Redesigning a nanobody against a Rickettsia tetratricopeptide repeat protein

The surface covered by this nanobody was a mostly helical patch on a tetratricopeptide repeat family protein from Rickettsia. It offered several aromatic rings, a run of small polar side chains, an arginine and two closely spaced aspartates.

The target sequence, possibly one domain of the protein, was: MNNEEKFAYAAYLGRIGWYYRTWSDPKKAIEYDTKAKQVFDEVKGYDSIKCNVVFGSAISNIQLGNLEEAEKNIQMMEDMFNQNLVDQTDIATIYYAKAKLFNI

The starting nanobody was: QVQLVESGGALVQPGGSLRLSCAASGFLVEYYNTRWYRQAPGKEREWVAGMAISGIVISYEDSVKGRFTISRDDARNTVYLQMNSLKPEDTAVYYCNVIDNREYWGQGTQVTVSS

Structure prediction before any mutation:
């Protein structure tokens, strides 16, 4: 698969993760997040959607009470965007995740 | 072929409402952060609102908070900006924008708020 085809497949897997998250199945959601991340390891660019998959994992880990893993997910989001790859919307996503973790 | 087309701009009275649409083709809006910008005559283009890919995280420029609402219809591949309590200072050309690998802009739609 070329870069665009790998992106589309990884994005699809990430969307399935969000589907399960919406229906209150965080374990299934993380399972698909993991599959998406593995494909995204081979994708150049698309950092905002890569971050969105990690964001989903953070939310699901918080829901499961896996707070140490949620902190790792949030740190990964910050690391992804420390290189001038973020826009205002990605920054807002990081702060939202931190707020959810702190409030638990 | 990637395209963004804004529509819904009009002349309205102060206090009125408008709903802008941004129809996308050649890509799925649900895979990108989506944003609205505006540019008034003689001013620099300014960010107005943004929606993260998840659709959960939304942010607004301070002067439009509580008046404007960004939303997205993934089935129609369209982003919206609902503008309420419009003021003369909201007069501008409004642009939708998507960015990741590349930056995509629409051609803009004119909003004029005048008594």

All structures and effects described here came from computational prediction, and none was confirmed by experiment. Residues are numbered sequentially along each chain, without an antibody numbering scheme. Each trial made replacements in the best nanobody so far, called the template, and was judged against it.

The first trial made N33Y in CDR1, the first binding loop. Asn33 had hydrogen bonded to the target's Ser48, Asp87 and Asp90 and rested against Thr89. Computed binding went down sharply. The variant could not be placed reliably on the target, suggesting that this template did not accommodate a large ring at that polar site.

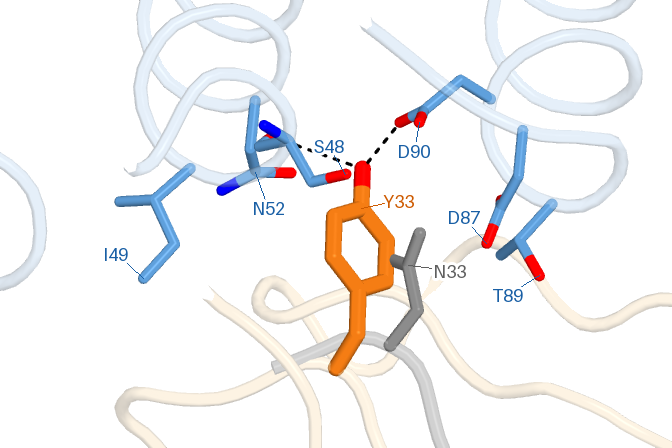
N33Y is shown near target Ser48, Asp87 and Asp90, with the old side chain gray, the new one orange and target residues blue. Each close-up shows one of several predicted models, with close polar atoms joined by dashes; only those that persist from model to model count as bonds in the text.

The second trial combined N33Y with R35K and D100S. Alongside Asn33's hydrogen bonds, Arg35 had formed a salt bridge with target Asp87, while Asp100 in CDR3 had bonded to the backbone of target Tyr46 and Asp47. The set was predicted to be strongly deleterious. No dependable complex emerged, so the two added replacements did not rescue the tyrosine here.

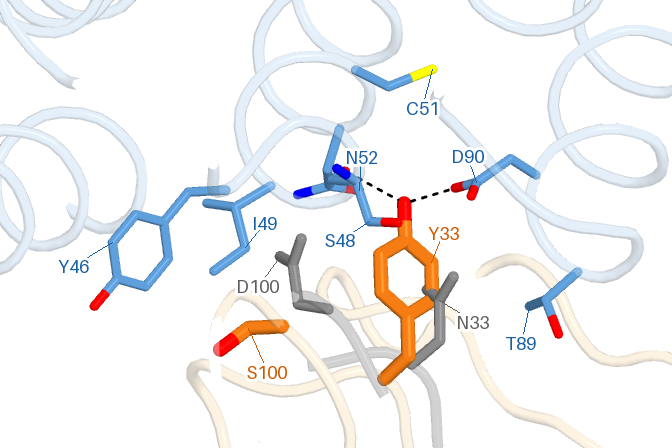
N33Y and D100S appear with target Tyr46, Ser48, Thr89 and Asp90.

Next came Y31P, Y32H, A52G and D100N. Tyr31 had lain against target Phe7, Ala11 and Ile49, Asp100 had held the target backbone, and Tyr32 and Ala52 had made only glancing contacts. This was computed to be highly unfavorable, and the binding position became uncertain. Trading an aromatic ring for proline may have removed packing and distorted CDR1, although any of the four could have contributed.

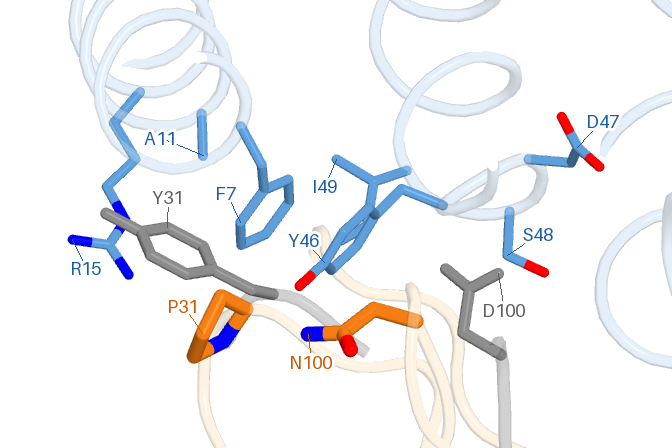
D100N and Y31P are shown with target Phe7, Ala11, Tyr46 and Asp47.

The fourth trial made N33S, S54N and D100S. Besides the hydrogen bonding residues Asn33 and Asp100, it changed Ser54 in CDR2, which sat against target Trp18 and Phe55 and made a backbone hydrogen bond with Asn52. Computed binding fell steeply. There was no trustworthy arrangement to inspect, but disturbing three polar contact sites at once was a plausible cause.

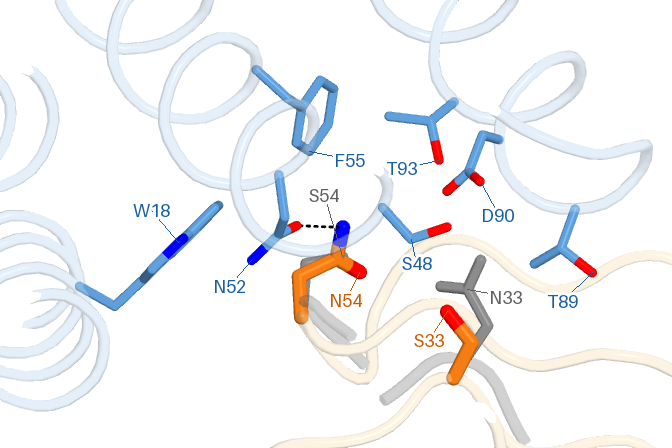
S54N and N33S are drawn beside target Trp18, Asn52, Phe55 and Asp90.

The fifth trial introduced A52P, I53F, S59G and N101H. Ile53 had nestled against target Ser48, Ile49 and Asn52, while the other three only brushed the surface. The combination was predicted to be severely damaging and gave no settled complex. A proline next to a bulkier side chain might have reshaped CDR2.

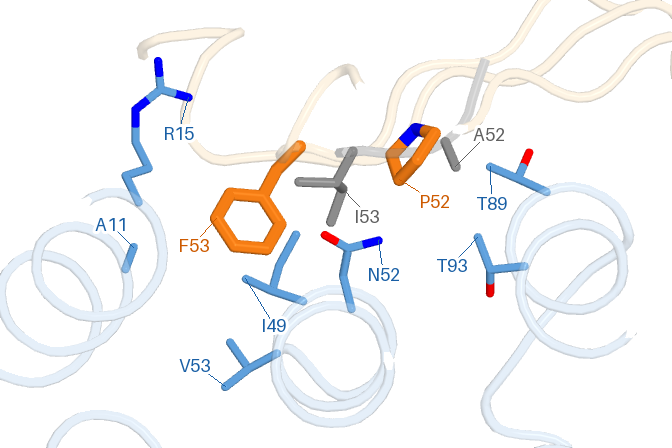
I53F and A52P appear near target Ile49, Asn52, Thr89 and Thr93.

The sixth trial made the single replacement G50S at the start of CDR2, where Gly50 had grazed target Thr89. It was predicted to be strongly beneficial, and the variant became the template. Ser50 also only grazed that threonine, so the contacts did not explain the gain. Serine allows fewer backbone conformations than glycine and may have steadied the loop.

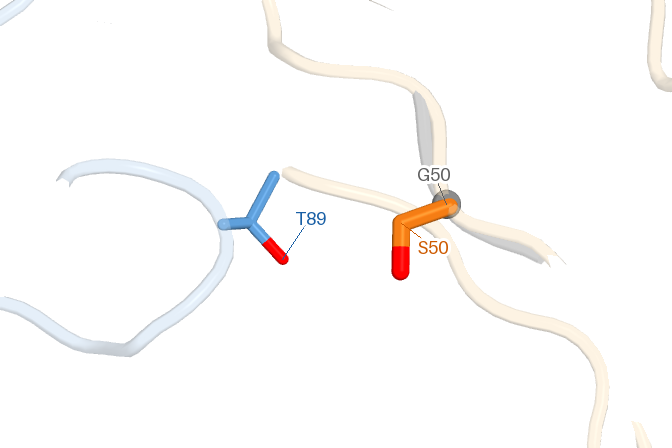
G50S is shown beside target Thr89.

The seventh trial made Y31E, R35H and I99Y. Tyr31 had covered target Phe7, Ala11 and Ile49, Arg35 had paired with target Asp87, and Ile99 had just reached the same aspartate. Computed binding went down. Glu31 formed a salt bridge with target Arg15, His35 hydrogen bonded to target Asp87 and Tyr99 leaned on it, while the binder's Asn101 lost its packing against target Tyr46. The new contacts apparently did not repay the loss of nonpolar packing and the original salt bridge.

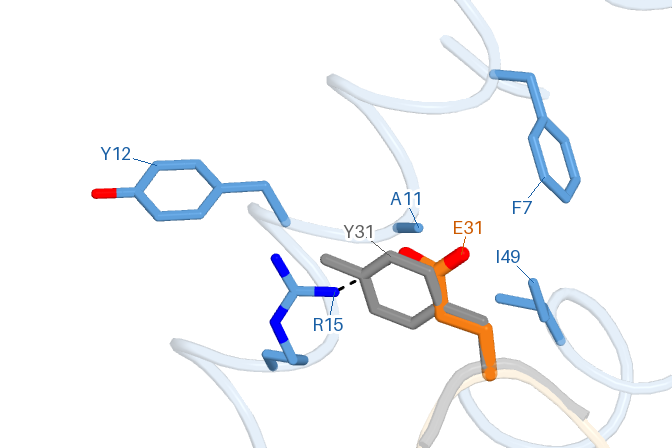
Y31E is drawn with target Phe7, Ala11, Arg15 and Ile49.

The eighth trial brought N33Y, T34S, R35K and D100S into the template carrying Ser50. Asn33 still bonded to target Ser48, Asp87 and Asp90, Arg35 to target Asp87, and Asp100 to the target backbone, while Thr34 had no consistent contact. The set was computed to be favorable, and all four were carried forward.

Tyr33 kept hydrogen bonds to target Ser48 and Asp90 and pressed against both, as well as Asp87 and Thr89. Lys35 preserved the salt bridge, whereas Ser100 only skimmed target Ser48 and Ile49. The binder's Val57 gained packing against target Phe55, though its Glu30, Tyr31 and Ile53 each lost some. The tyrosine's broader contact may have helped, but it was not isolated. This variant differed from that of the second trial only by Ser50 and Ser34, so one or both probably let the other three replacements fit.

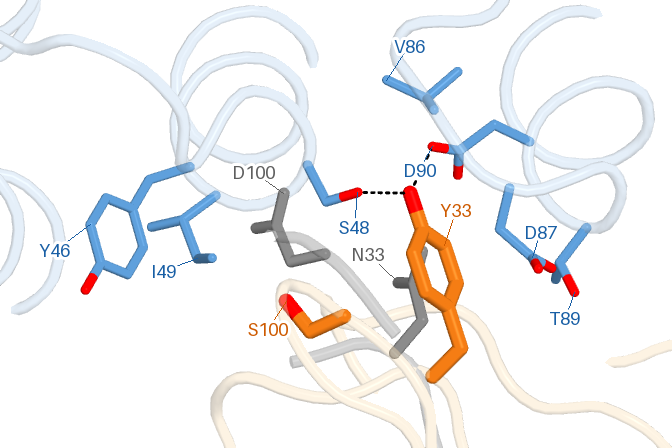
N33Y and D100S appear with target Tyr46, Ser48, Asp87 and Asp90.

The ninth trial made Y31L, S59D, I99M and N101K. Tyr31 had contacted target Ala11 and Ile49, Asn101 had rested on target Tyr46, and Ser59 and Ile99 lay at the fringe. The result was predicted to be very deleterious, with no reliable placement. Every set removing Tyr31 had fared poorly, hinting that its ring mattered, though it was never replaced alone.

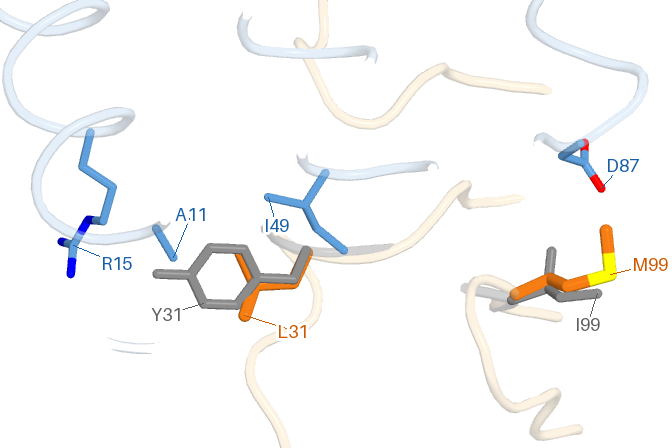
Y31L and I99M are overlaid on the template's pose near target Ala11, Ile49 and Asp87.

The tenth trial tested S54Y alone, at the serine lying against target Trp18 and Phe55. Computed binding dropped a long way, and the complex was left unresolved. Aromatic neighbors can welcome another ring, but there was probably too little room for one here.

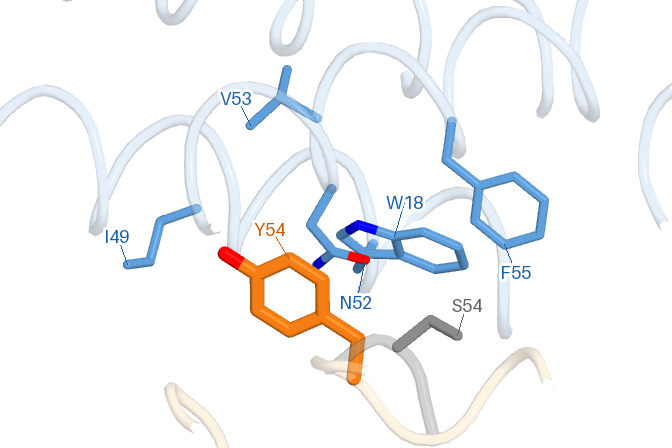
S54Y is overlaid on the template's pose beside target Trp18, Asn52 and Phe55.

The eleventh trial combined Y31Q, S50T, S54L and V57I. Tyr31 had met target Ala11 and Ile49, Ser50 had grazed target Thr89, and Ser54 had adjoined target Trp18 and Phe55. Val57 had fitted against target Phe55, Ala92, Thr93 and Tyr96. The set was computed to be strongly unfavorable. No credible pose resulted, perhaps because three enlarged side chains crowded CDR2.

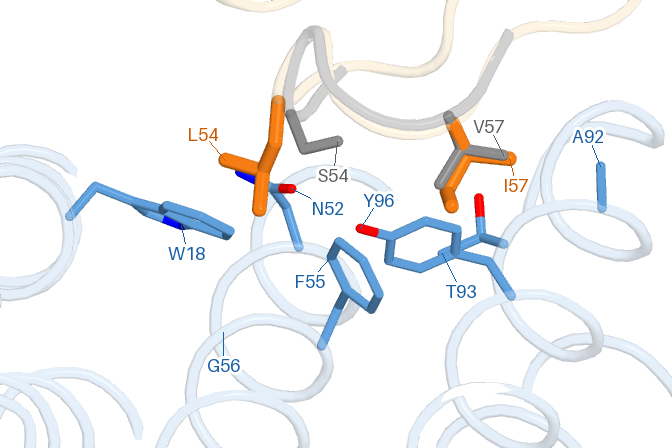
V57I and S54L are superimposed on the template's pose with target Trp18, Phe55 and Tyr96.

The twelfth trial restored three starting residues through Y33N, K35R and S50G. Tyr33 had spanned target Ser48, Asp87, Thr89 and Asp90, Lys35 had paired with target Asp87, and Ser50 had brushed target Thr89. The reversal was predicted to be highly damaging. Asn33 recovered its original hydrogen bonds, Arg35 kept the salt bridge and Ile53 regained target Ile49, while Gly50 made no lasting contact. The ring's packing, the serine's possible support of the loop, or both seemed to outweigh the recovered contacts.

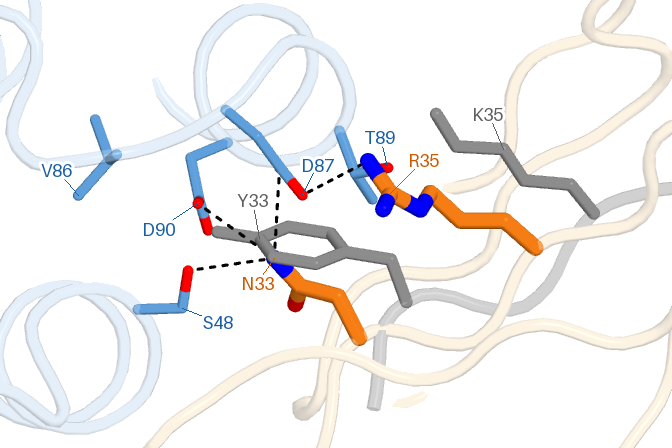
Y33N and K35R are shown with target Ser48, Asp87, Thr89 and Asp90.

The thirteenth trial made Y33L, replacing only the tyrosine that bonded to target Ser48 and Asp90. Computed binding went far down, and no clear binding mode remained. Leucine has neither a hydroxyl nor a flat ring, and likely made a poor partner for this polar, acidic patch.

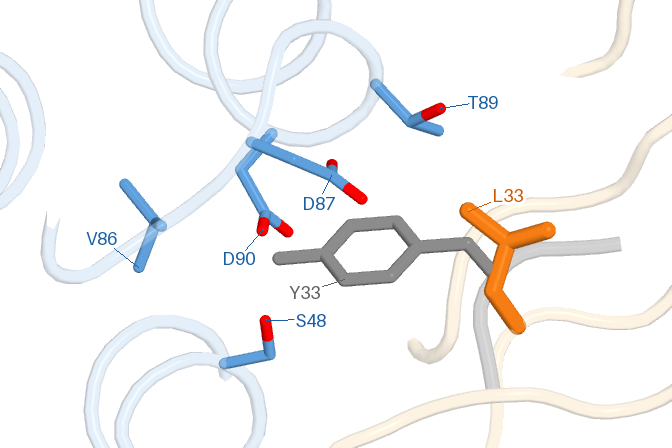
Y33L appears among target Ser48, Asp87, Thr89 and Asp90.

The fourteenth trial, S54G, removed the small side chain next to target Trp18 and Phe55. It was predicted to be severely deleterious, leaving the nanobody's position in doubt. Since both glycine and tyrosine fared badly here, crowding could not be the whole explanation. Serine may have supplied enough contact for a tight space without glycine's flexibility.

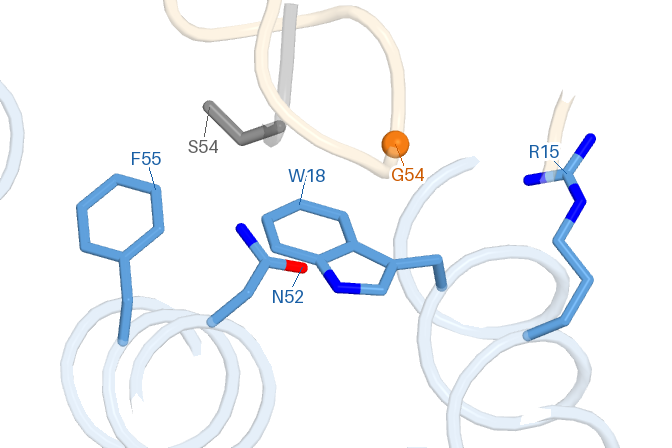
S54G is drawn with target Trp18, Asn52 and Phe55.

The fifteenth trial made I58K, S59I and I99T. Ile58 had no regular partner, Ser59 had lightly met target Ala92, and Ile99 had grazed target Asp87. The set was predicted to be advantageous and entered the template. Ile59 settled against target Thr89 and Ile53 regained its packing with target Ile49, while Lys58 stayed off the interface and Thr99 remained marginal. Added nonpolar contact at position 59 was a plausible reason, although the three were never separated.

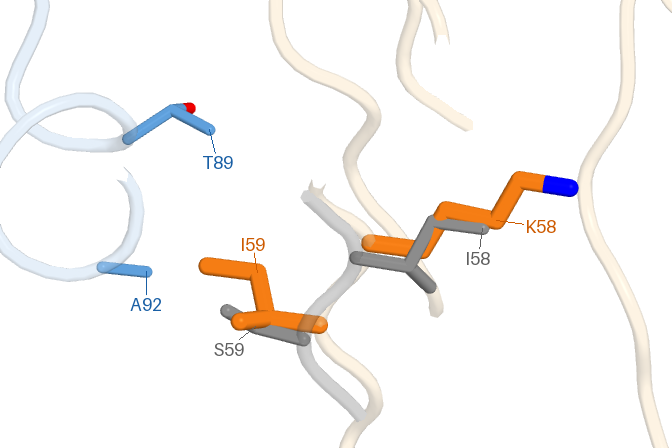
S59I and I58K are shown with target Thr89 and Ala92.

The sixteenth trial introduced L28I, E30P, A52V and I59P. Glu30 had formed a salt bridge with target Arg15, which Leu28 just reached. Ala52 had skirted target Thr89, Asp90 and Thr93, and Ile59 had rested on target Thr89. Computed binding went down heavily, without a dependable pose. Proline could not keep the salt bridge, and two of them may have strained the backbone.

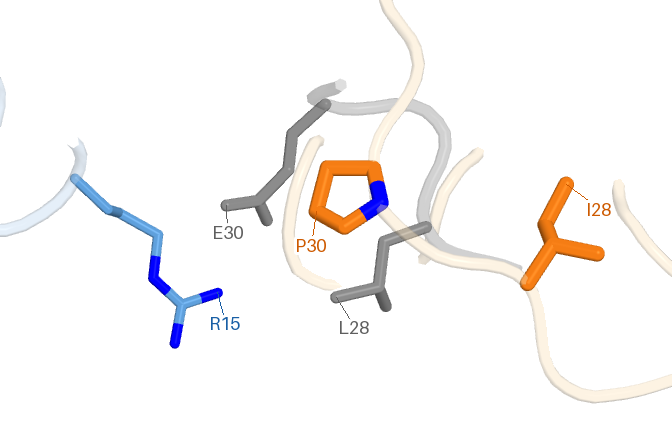
E30P and L28I are overlaid on the template's pose beside target Arg15.

The seventeenth trial made Y33A, A52K and I53H. Tyr33 had covered the target's acidic patch, Ala52 had sat at its edge, and Ile53 had lain against target Ser48, Ile49 and Asn52. This was computed to be very unfavorable, and no convincing complex formed. Losing the ring and its hydrogen bonds while adding larger polar side chains nearby probably spoiled the fit.

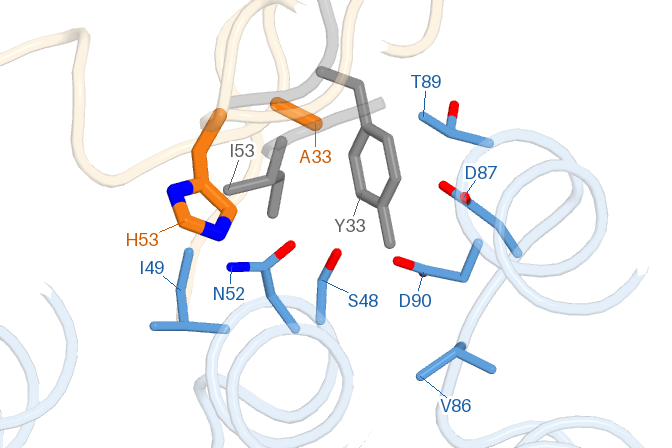
Y33A and I53H appear with target Ser48, Ile49, Asn52 and Asp90.

The best design was therefore that of the fifteenth trial, carrying N33Y, T34S, R35K, G50S, I58K, S59I, I99T and D100S. Its interface was modelled with confidence, and its computed binding was far above that of the starting nanobody.

Its sequence was: QVQLVESGGALVQPGGSLRLSCAASGFLVEYYYSKWYRQAPGKEREWVASMAISGIVKIYEDSVKGRFTISRDDARNTVYLQMNSLKPEDTAVYYCNVTSNREYWGQGTQVTVSS

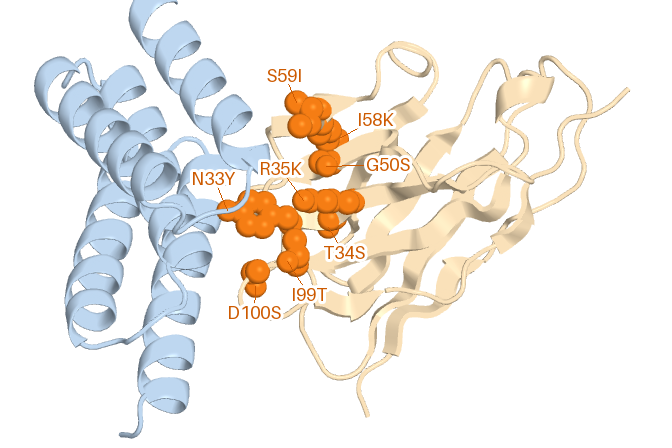
The whole final complex is shown with the target pale blue, the binder pale orange and side chains that differ from the start as orange spheres.

At the target's polar, acidic patch, the predictions favored a binder with Tyr33 to pack and hydrogen bond against target Ser48 and Asp90, and a positive side chain at position 35 to pair with target Asp87. The tyrosine was favored only in designs that also held Ser34 and Ser50, and G50S was the one replacement predicted to help on its own.

Around that center, the favored binder placed Glu30 opposite target Arg15, Tyr31 and Ile53 around target Ile49, and Asn101 on target Tyr46. Its branched nonpolar Ile56, Val57 and Ile59 covered target Trp18, Thr89, Ala92, Thr93 and Tyr96, with little Ser54 tucked against target Trp18 and Phe55. The predictions argued against leucine at binder position 33 and against either tyrosine or glycine at 54. Less directly, because these changes came in groups, they also disfavored removing Tyr31, enlarging positions 52 and 53, and putting proline into CDR1 or CDR2.